# Mutating a minibinder against a PrtN family protein

The target was a pyocin activator PrtN family protein from Gammaproteobacteria.

Target sequence: MTSLLGSPSTKSLLAAKYNYQPLIPLSEVAEEYLGLTPNTAKRKARNSELPFPVVRLGESQKLPWYVSFDHLASFIERQLCESHQDWCRMQP

Starting binder: SLSPEEKEAESKRLAEVVKEIIREKAEKAKKQPNPKFLELKMAINRNERMAKAMPNSEKALRLIKKLKKLIKIAEKDPSKIKEVAEKILKEVA

In silico complex, binder last:
């Protein structure tokens, strides 16, 4: 039943949420999916401490960090799968 | 409805389930501290939300409170992530 955790409608809704952009600013995902403030997320991005790859589209340290939609979607799918498995283990 | 003894047993069961879930993440954070530590923190927070939604989860929530105190140590000092992961493994052994 892998489609329950990674259904096409779920990925489509995620794409629509981020306006079908291939790169999503890290600031838009930090609190909701990582539980990090924007400043903490930037520090972790600089130190390669995030659970997905991120990039700046230029050399300036003032430029924002981005995560690709594909990496973000894969991360979210892993978290949903783990959450489902954990929930099932908590049930009697 | 559950008797006091049955509620106590369920609370112990839920704490053991949380220990099983967190053990894997703590082992990974010991081996690969930077990215796996964030995943350990996320797992702890996820299990807290789930336990709060369940009845008879007092022991699980007390365990989670201890784990969150340990996580804060490594948040303040990233050089201690491996040490903190080891302490968490002791709590969830």
């Amino acid at each position: 039943m892998t489609s329950l955790l990674g259904s096409p409608s779920t990925k489509s809704l995620l794409a629509a949420k981020y306006n079908y952009q291939p790169l999503i600013p890290l600031s838009e995902v930090a609190e909701e999916y990582l539980g990090l403030t924007p400043n903490t997320a930037k520090r972790k991005a600089r130190n390669s401490e995030l659970p997905f790859p991120v990039v700046r589209l230029g050399e300036s340290q003032k430029l924002p960090w981005y995560v690709s939609f594909d990496h973000l979607a894969s991360f979210i799918e892993r978290q949903l799968c783990e959450s489902h498995q954990d929930w099932c283990r908590m049930q009697p | 409805s559950l008797s006091p003894e049955e509620k106590e047993a369920e609370s112990k069961r839920l704490a053991e389930v949380v220990k099983e879930i967190i053990r894997e993440k703590a082992e990974k954070a010991k081996k690969q501290p930077n990215p796996k530590f964030l995943e350990l923190k996320m797992a702890i927070n996820r299990n807290e939300r789930m336990a709060k939604a369940m009845p008879n989860s007092e022991k699980a929530l007390r365990l989670i409170k201890k784990l969150k105190k340990l996580i804060k140590i490594a948040e303040k000092d990233p050089s201690k992530i491996k040490e903190v992961a080891e302490k968490i493994l002791k709590e969830v052994a």

All structures and binding outcomes here were computed, and none was checked by experiment.

Variant 1. With R13F in binder helix 1 and P35S in helix 2, predicted affinity fell sharply. R13 had hydrogen-bonded to the backbone of target M90, which a phenylalanine side chain cannot do, while P35 had only grazed target S48, E49 and L50. No reliable pose emerged, so the starting design stayed.

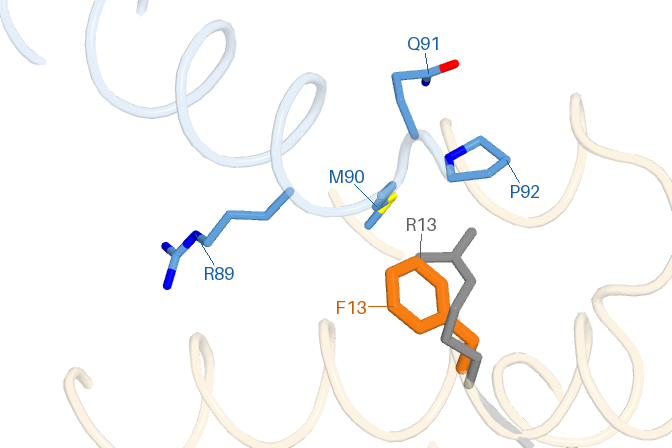
R13F overlaid on the earlier pose near target R89 to P92, with the old side chain gray, the new one orange and target residues blue. Each close-up shows one of several predicted models, with close polar atoms joined by dashes; the discussion ignores those that don't recur across predictions.

Variant 2. Pairing K25Q in helix 1 with P35S raised predicted affinity greatly. Q25 replaced a salt bridge to target E82 with a hydrogen bond, and S35 remained peripheral. Binder E24 and K28 gained salt bridges to target R89 and E82, respectively. This became the running best, and its tolerance of serine suggested that R13F had caused the earlier loss.

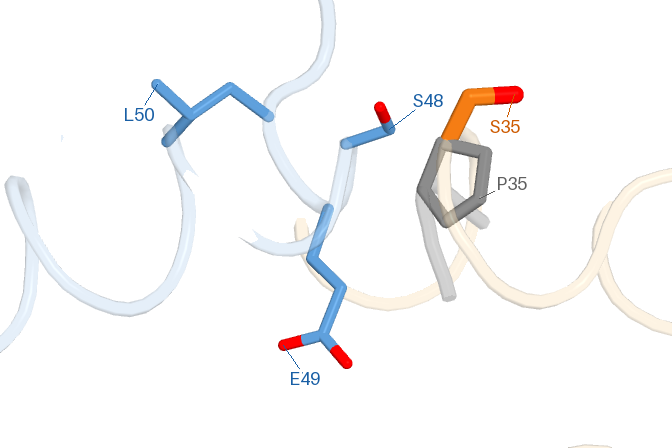
P35S beside target S48, E49 and L50.

Variant 3. E10N, L14V, L38H and M42L together brought a steep fall in predicted affinity, with no dependable pose. Binder L14 had rested on target M90, L38 on L34, L36 and P51, and M42 on F75 and Q79. Reshaping three hydrophobic contacts at once may have spoiled the fit.

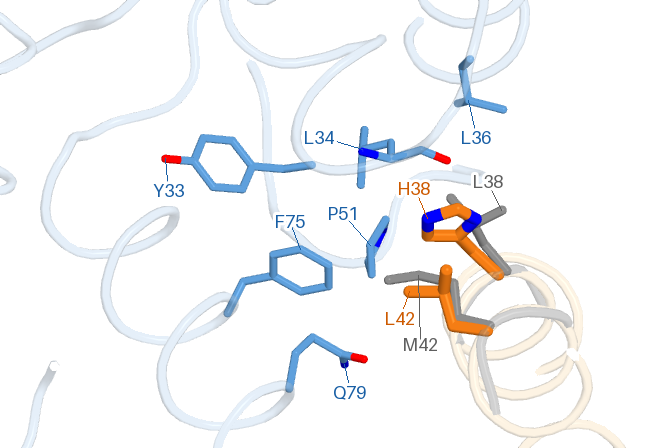
L38H and M42L overlaid on the earlier pose, near target L34, L36, P51, F75 and Q79.

Variant 4. Q25K, M50R, L67F and I81L lowered predicted affinity. K25 restored the salt bridge to target E82. In helix 2, R50 hydrogen-bonded to target S83 and kept methionine's packing on W87 and M90, but not D86. F67 made no lasting contact, and L81 reached target E49. Binder K28's salt bridge and E39's hydrogen bond to target Q79 disappeared, perhaps offsetting the gains.

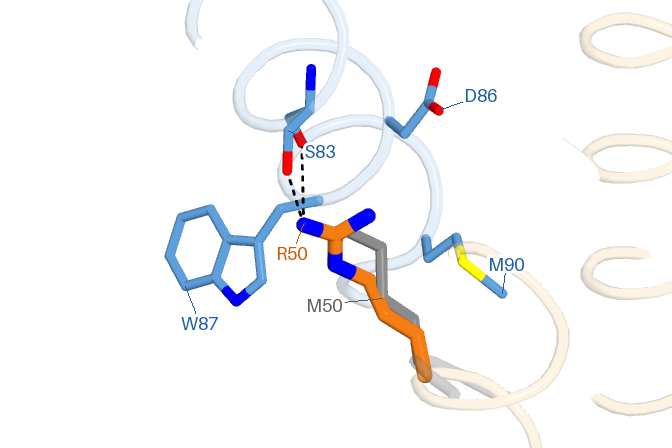
M50R among target S83, D86, W87 and M90.

Variant 5. After L38Y and R46N, both in helix 2, predicted affinity dropped far, leaving no credible pose. R46 had formed salt bridges with target E82 and D86, which neutral asparagine cannot supply. Tyrosine might also have crowded leucine's hydrophobic site.

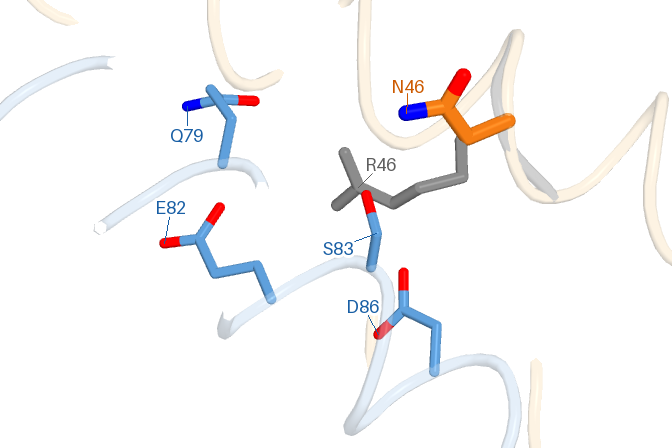
R46N overlaid on the earlier pose, facing target Q79, E82, S83 and D86.

Variant 6. Combining R13Q, E20V, Q25E and M42R cut predicted affinity severely. No pose was reliable, but the old contacts suggested several costs. V20 could not keep the salt bridge to target R89, E25 put a negative charge where glutamine had bonded to target E82, and R42 brought charge to a site against target F75.

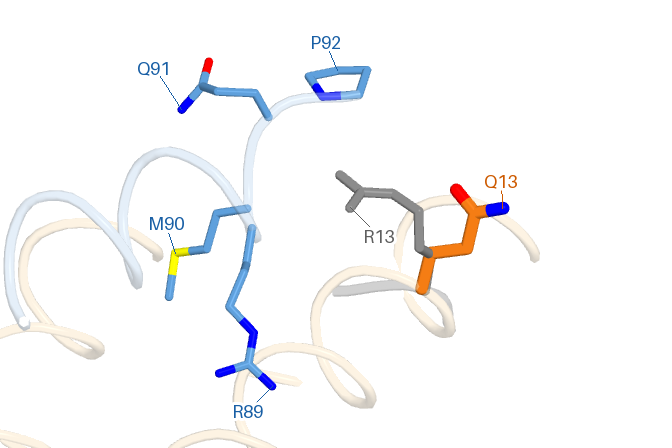
R13Q overlaid on the earlier pose, near target R89, M90, Q91 and P92.

Variant 7. Under E20D, E24F, N34I and M54K, predicted affinity fell a long way. D20 retained the salt bridge to target R89, whereas F24 lost its own. I34 lay against target S48 and E49, and K54, in a loop, added a hydrogen bond to target M90's backbone. Binder R46 also lost its bridge to target E82, so weaker charge pairing was a possible cause.

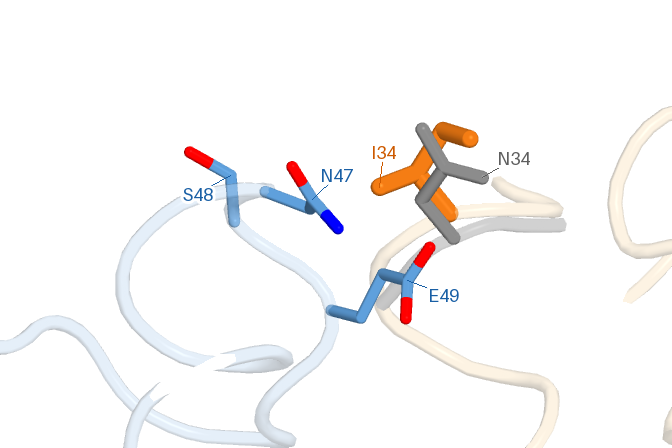
N34I beside target N47, S48 and E49.

Variant 8. I21R, N34K, A43K and N47L raised predicted affinity. In helix 1, I21 had only packed on target D86 and R89, but R21 formed salt bridges with E82 and D86 and hydrogen-bonded to Q85. In helix 2, K43 reached the same two acids, where alanine had made no steady contact. K34 bonded to the backbone of target N47, and binder L47 packed on D86 instead of hydrogen-bonding to it. Binder E24, Q25 and K28 lost their polar contacts. Meeting the acidic patch with two positive side chains plausibly helped, though no mutation was isolated. All four entered the running best.

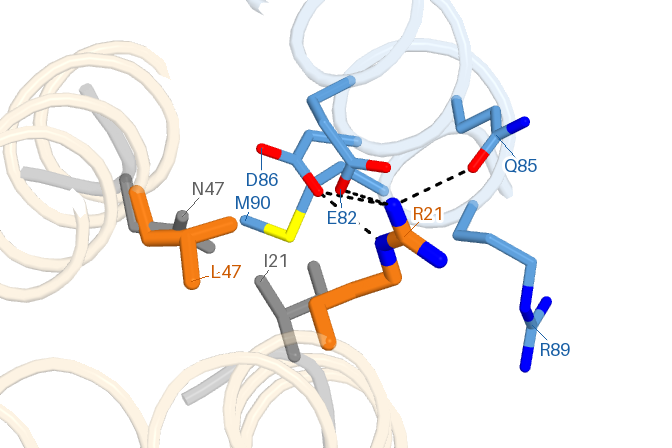
I21R and N47L near target E82, Q85, D86, R89 and M90.

Variant 9. K34V with L38M reduced predicted affinity. Valine kept contact with target E49 but lost lysine's hydrogen bond to the target N47 backbone. M38 held leucine's contacts with target L34 and P51 and added K44. The lost bond or methionine's greater flexibility might have been responsible.

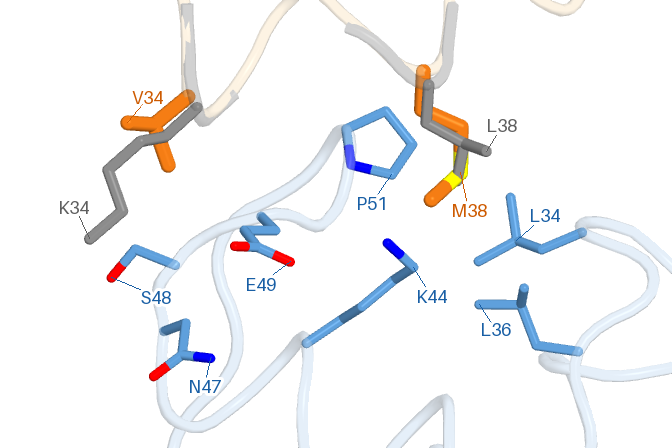
L38M and K34V near target L34, K44, N47, E49 and P51.

Variant 10. Restoring two starting residues, through S35P and L47N, sent predicted affinity far down. S35 had merely brushed the target, and L47 had packed on target D86. With no trustworthy pose, the contacts did not explain why residues tolerated earlier were now so costly.

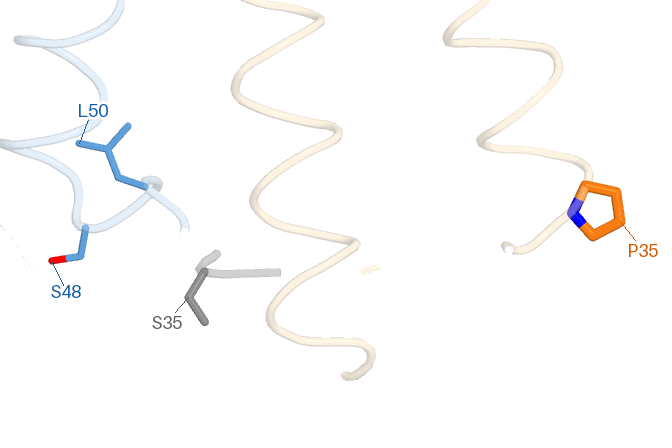
S35P overlaid on the earlier pose, beside target S48 and L50.

Variant 11. R13H and M54Y left predicted affinity about level. Histidine gave up arginine's hydrogen bonds to the backbone of target R89, M90 and Q91, but also removed a positive charge near R89. Y54 packed on target P92 instead of M90, which binder V18 now touched. Arginine was thus dispensable in this combination, and the running best stood.

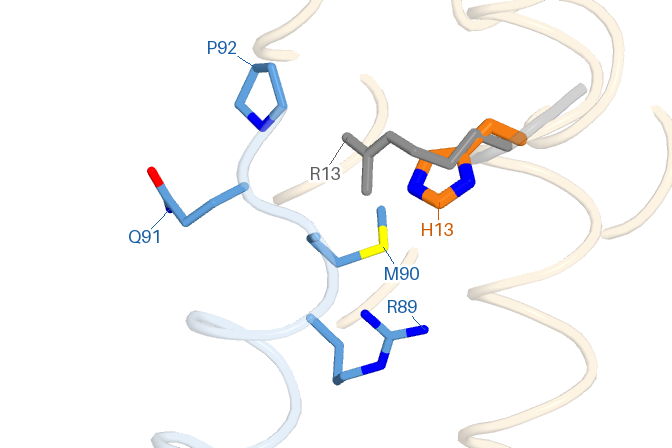
R13H near target R89, M90, Q91 and P92.

Variant 12. Predicted affinity declined with K43S and A51V. Short, neutral serine lost both salt bridges to target E82 and D86, and binder R21 also let go of E82. V51 packed more closely on target M90 than alanine had, and binder R46 regained E82, but these apparently did not compensate.

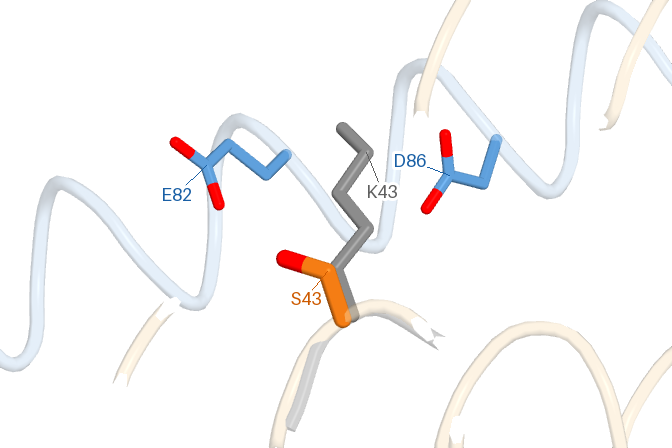
K43S facing target E82 and D86.

Variant 13. V17W and R21T, both in helix 1, weakened predicted affinity. Tryptophan preserved packing on target R89 and M90 and bonded to the D86 backbone, though binder L14 lost M90. Threonine surrendered arginine's two salt bridges and its bond to target Q85, again suggesting that the acidic patch favored long, positive partners.

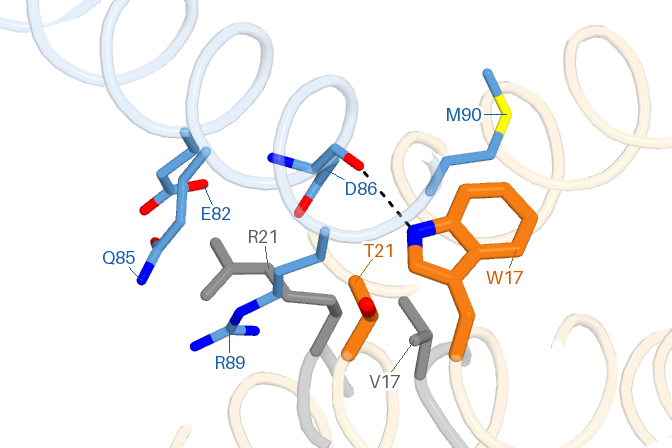
R21T and V17W near target E82, Q85, D86, R89 and M90.

Variant 14. E10P and P78L produced a large fall in predicted affinity, without a reliable pose. The original residues had hardly touched target P92 and E49, so contacts explained little. Adding proline to helix 1 or removing it from a loop might have disturbed the binder's shape.

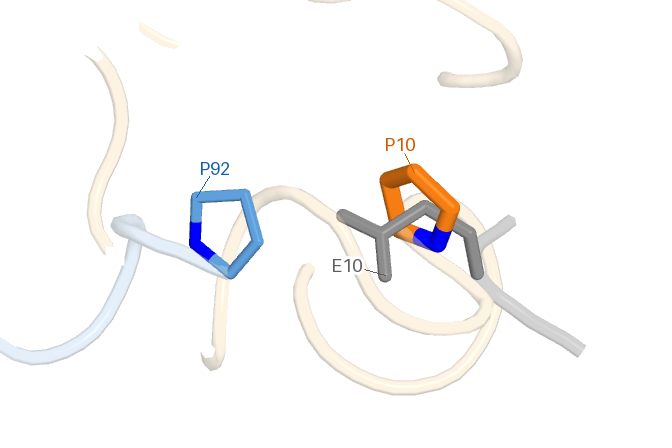
E10P overlaid on the earlier pose, near target P92.

Variant 15. When R13L, E20I, R21E and L47Q were combined, predicted affinity plunged. No pose was dependable. I20 could not form a salt bridge with target R89, and E21 reversed the charge facing target E82 and D86, making repulsion a likely contributor.

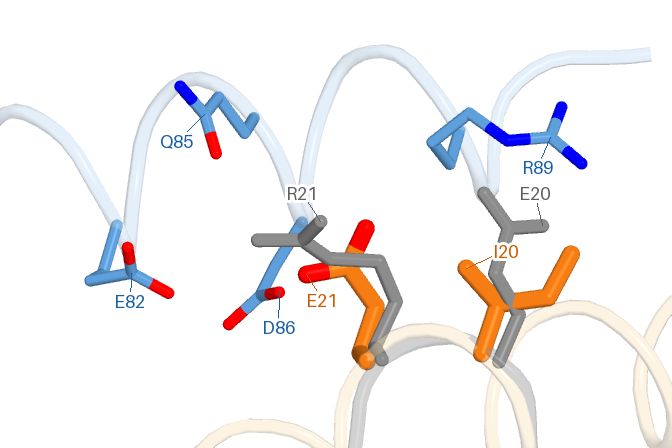
R21E and E20I overlaid on the earlier pose, near target E82, Q85, D86 and R89.

Variant 16. R21I and L47F lowered predicted affinity drastically, with no convincing pose. Isoleucine removed the salt bridges to target E82 and D86, and phenylalanine added bulk where leucine had met D86. Since earlier designs had docked with I21, its surroundings probably mattered too.

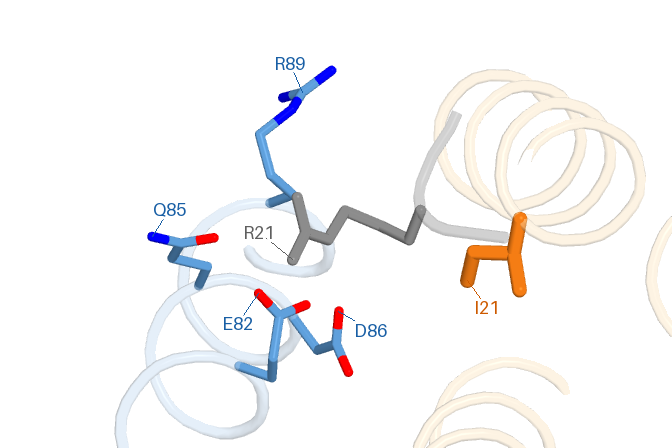
R21I overlaid on the earlier pose, near target E82, Q85, D86 and R89.

The best design overall was variant 8, carrying I21R, K25Q, N34K, P35S, A43K and N47L. Its modelled interface was confident, and its predicted affinity was far above that of the start.

Final binder: SLSPEEKEAESKRLAEVVKERIREQAEKAKKQPKSKFLELKMKINRLERMAKAMPNSEKALRLIKKLKKLIKIAEKDPSKIKEVAEKILKEVA

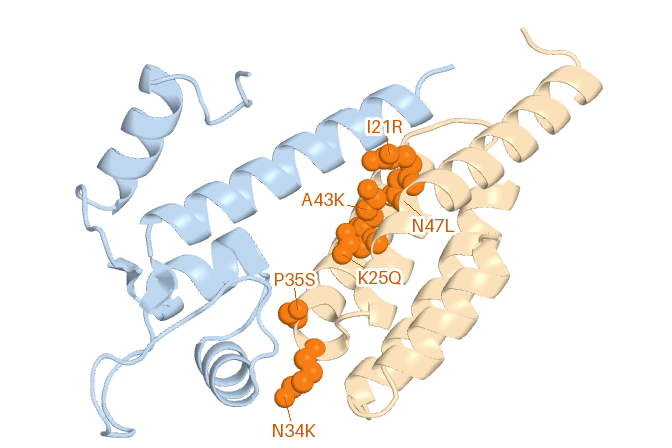
The final complex, with the target pale blue, the binder pale orange and side chains differing from the start as orange spheres.

The predictions favored long, positive side chains at binder positions 21, 43 and 46, facing target E82 and D86, and an acid at 20 for target R89. They favored hydrophobic packing from binder L14, V17 and M50 around target M90, from L38 on target L34 and P51, and from M42 on target F75. Binder E39 paired with target R78 and Q79, K34 bonded to target N47's backbone, and L47 lay against target D86. Positions 13 and 54 tolerated histidine and tyrosine together.

Changes to avoid included removing or reversing positive charge opposite the acidic patch, replacing L38 or L47, and putting proline at 10 or back at 35. Because every variant combined mutations, these preferences remained inferences.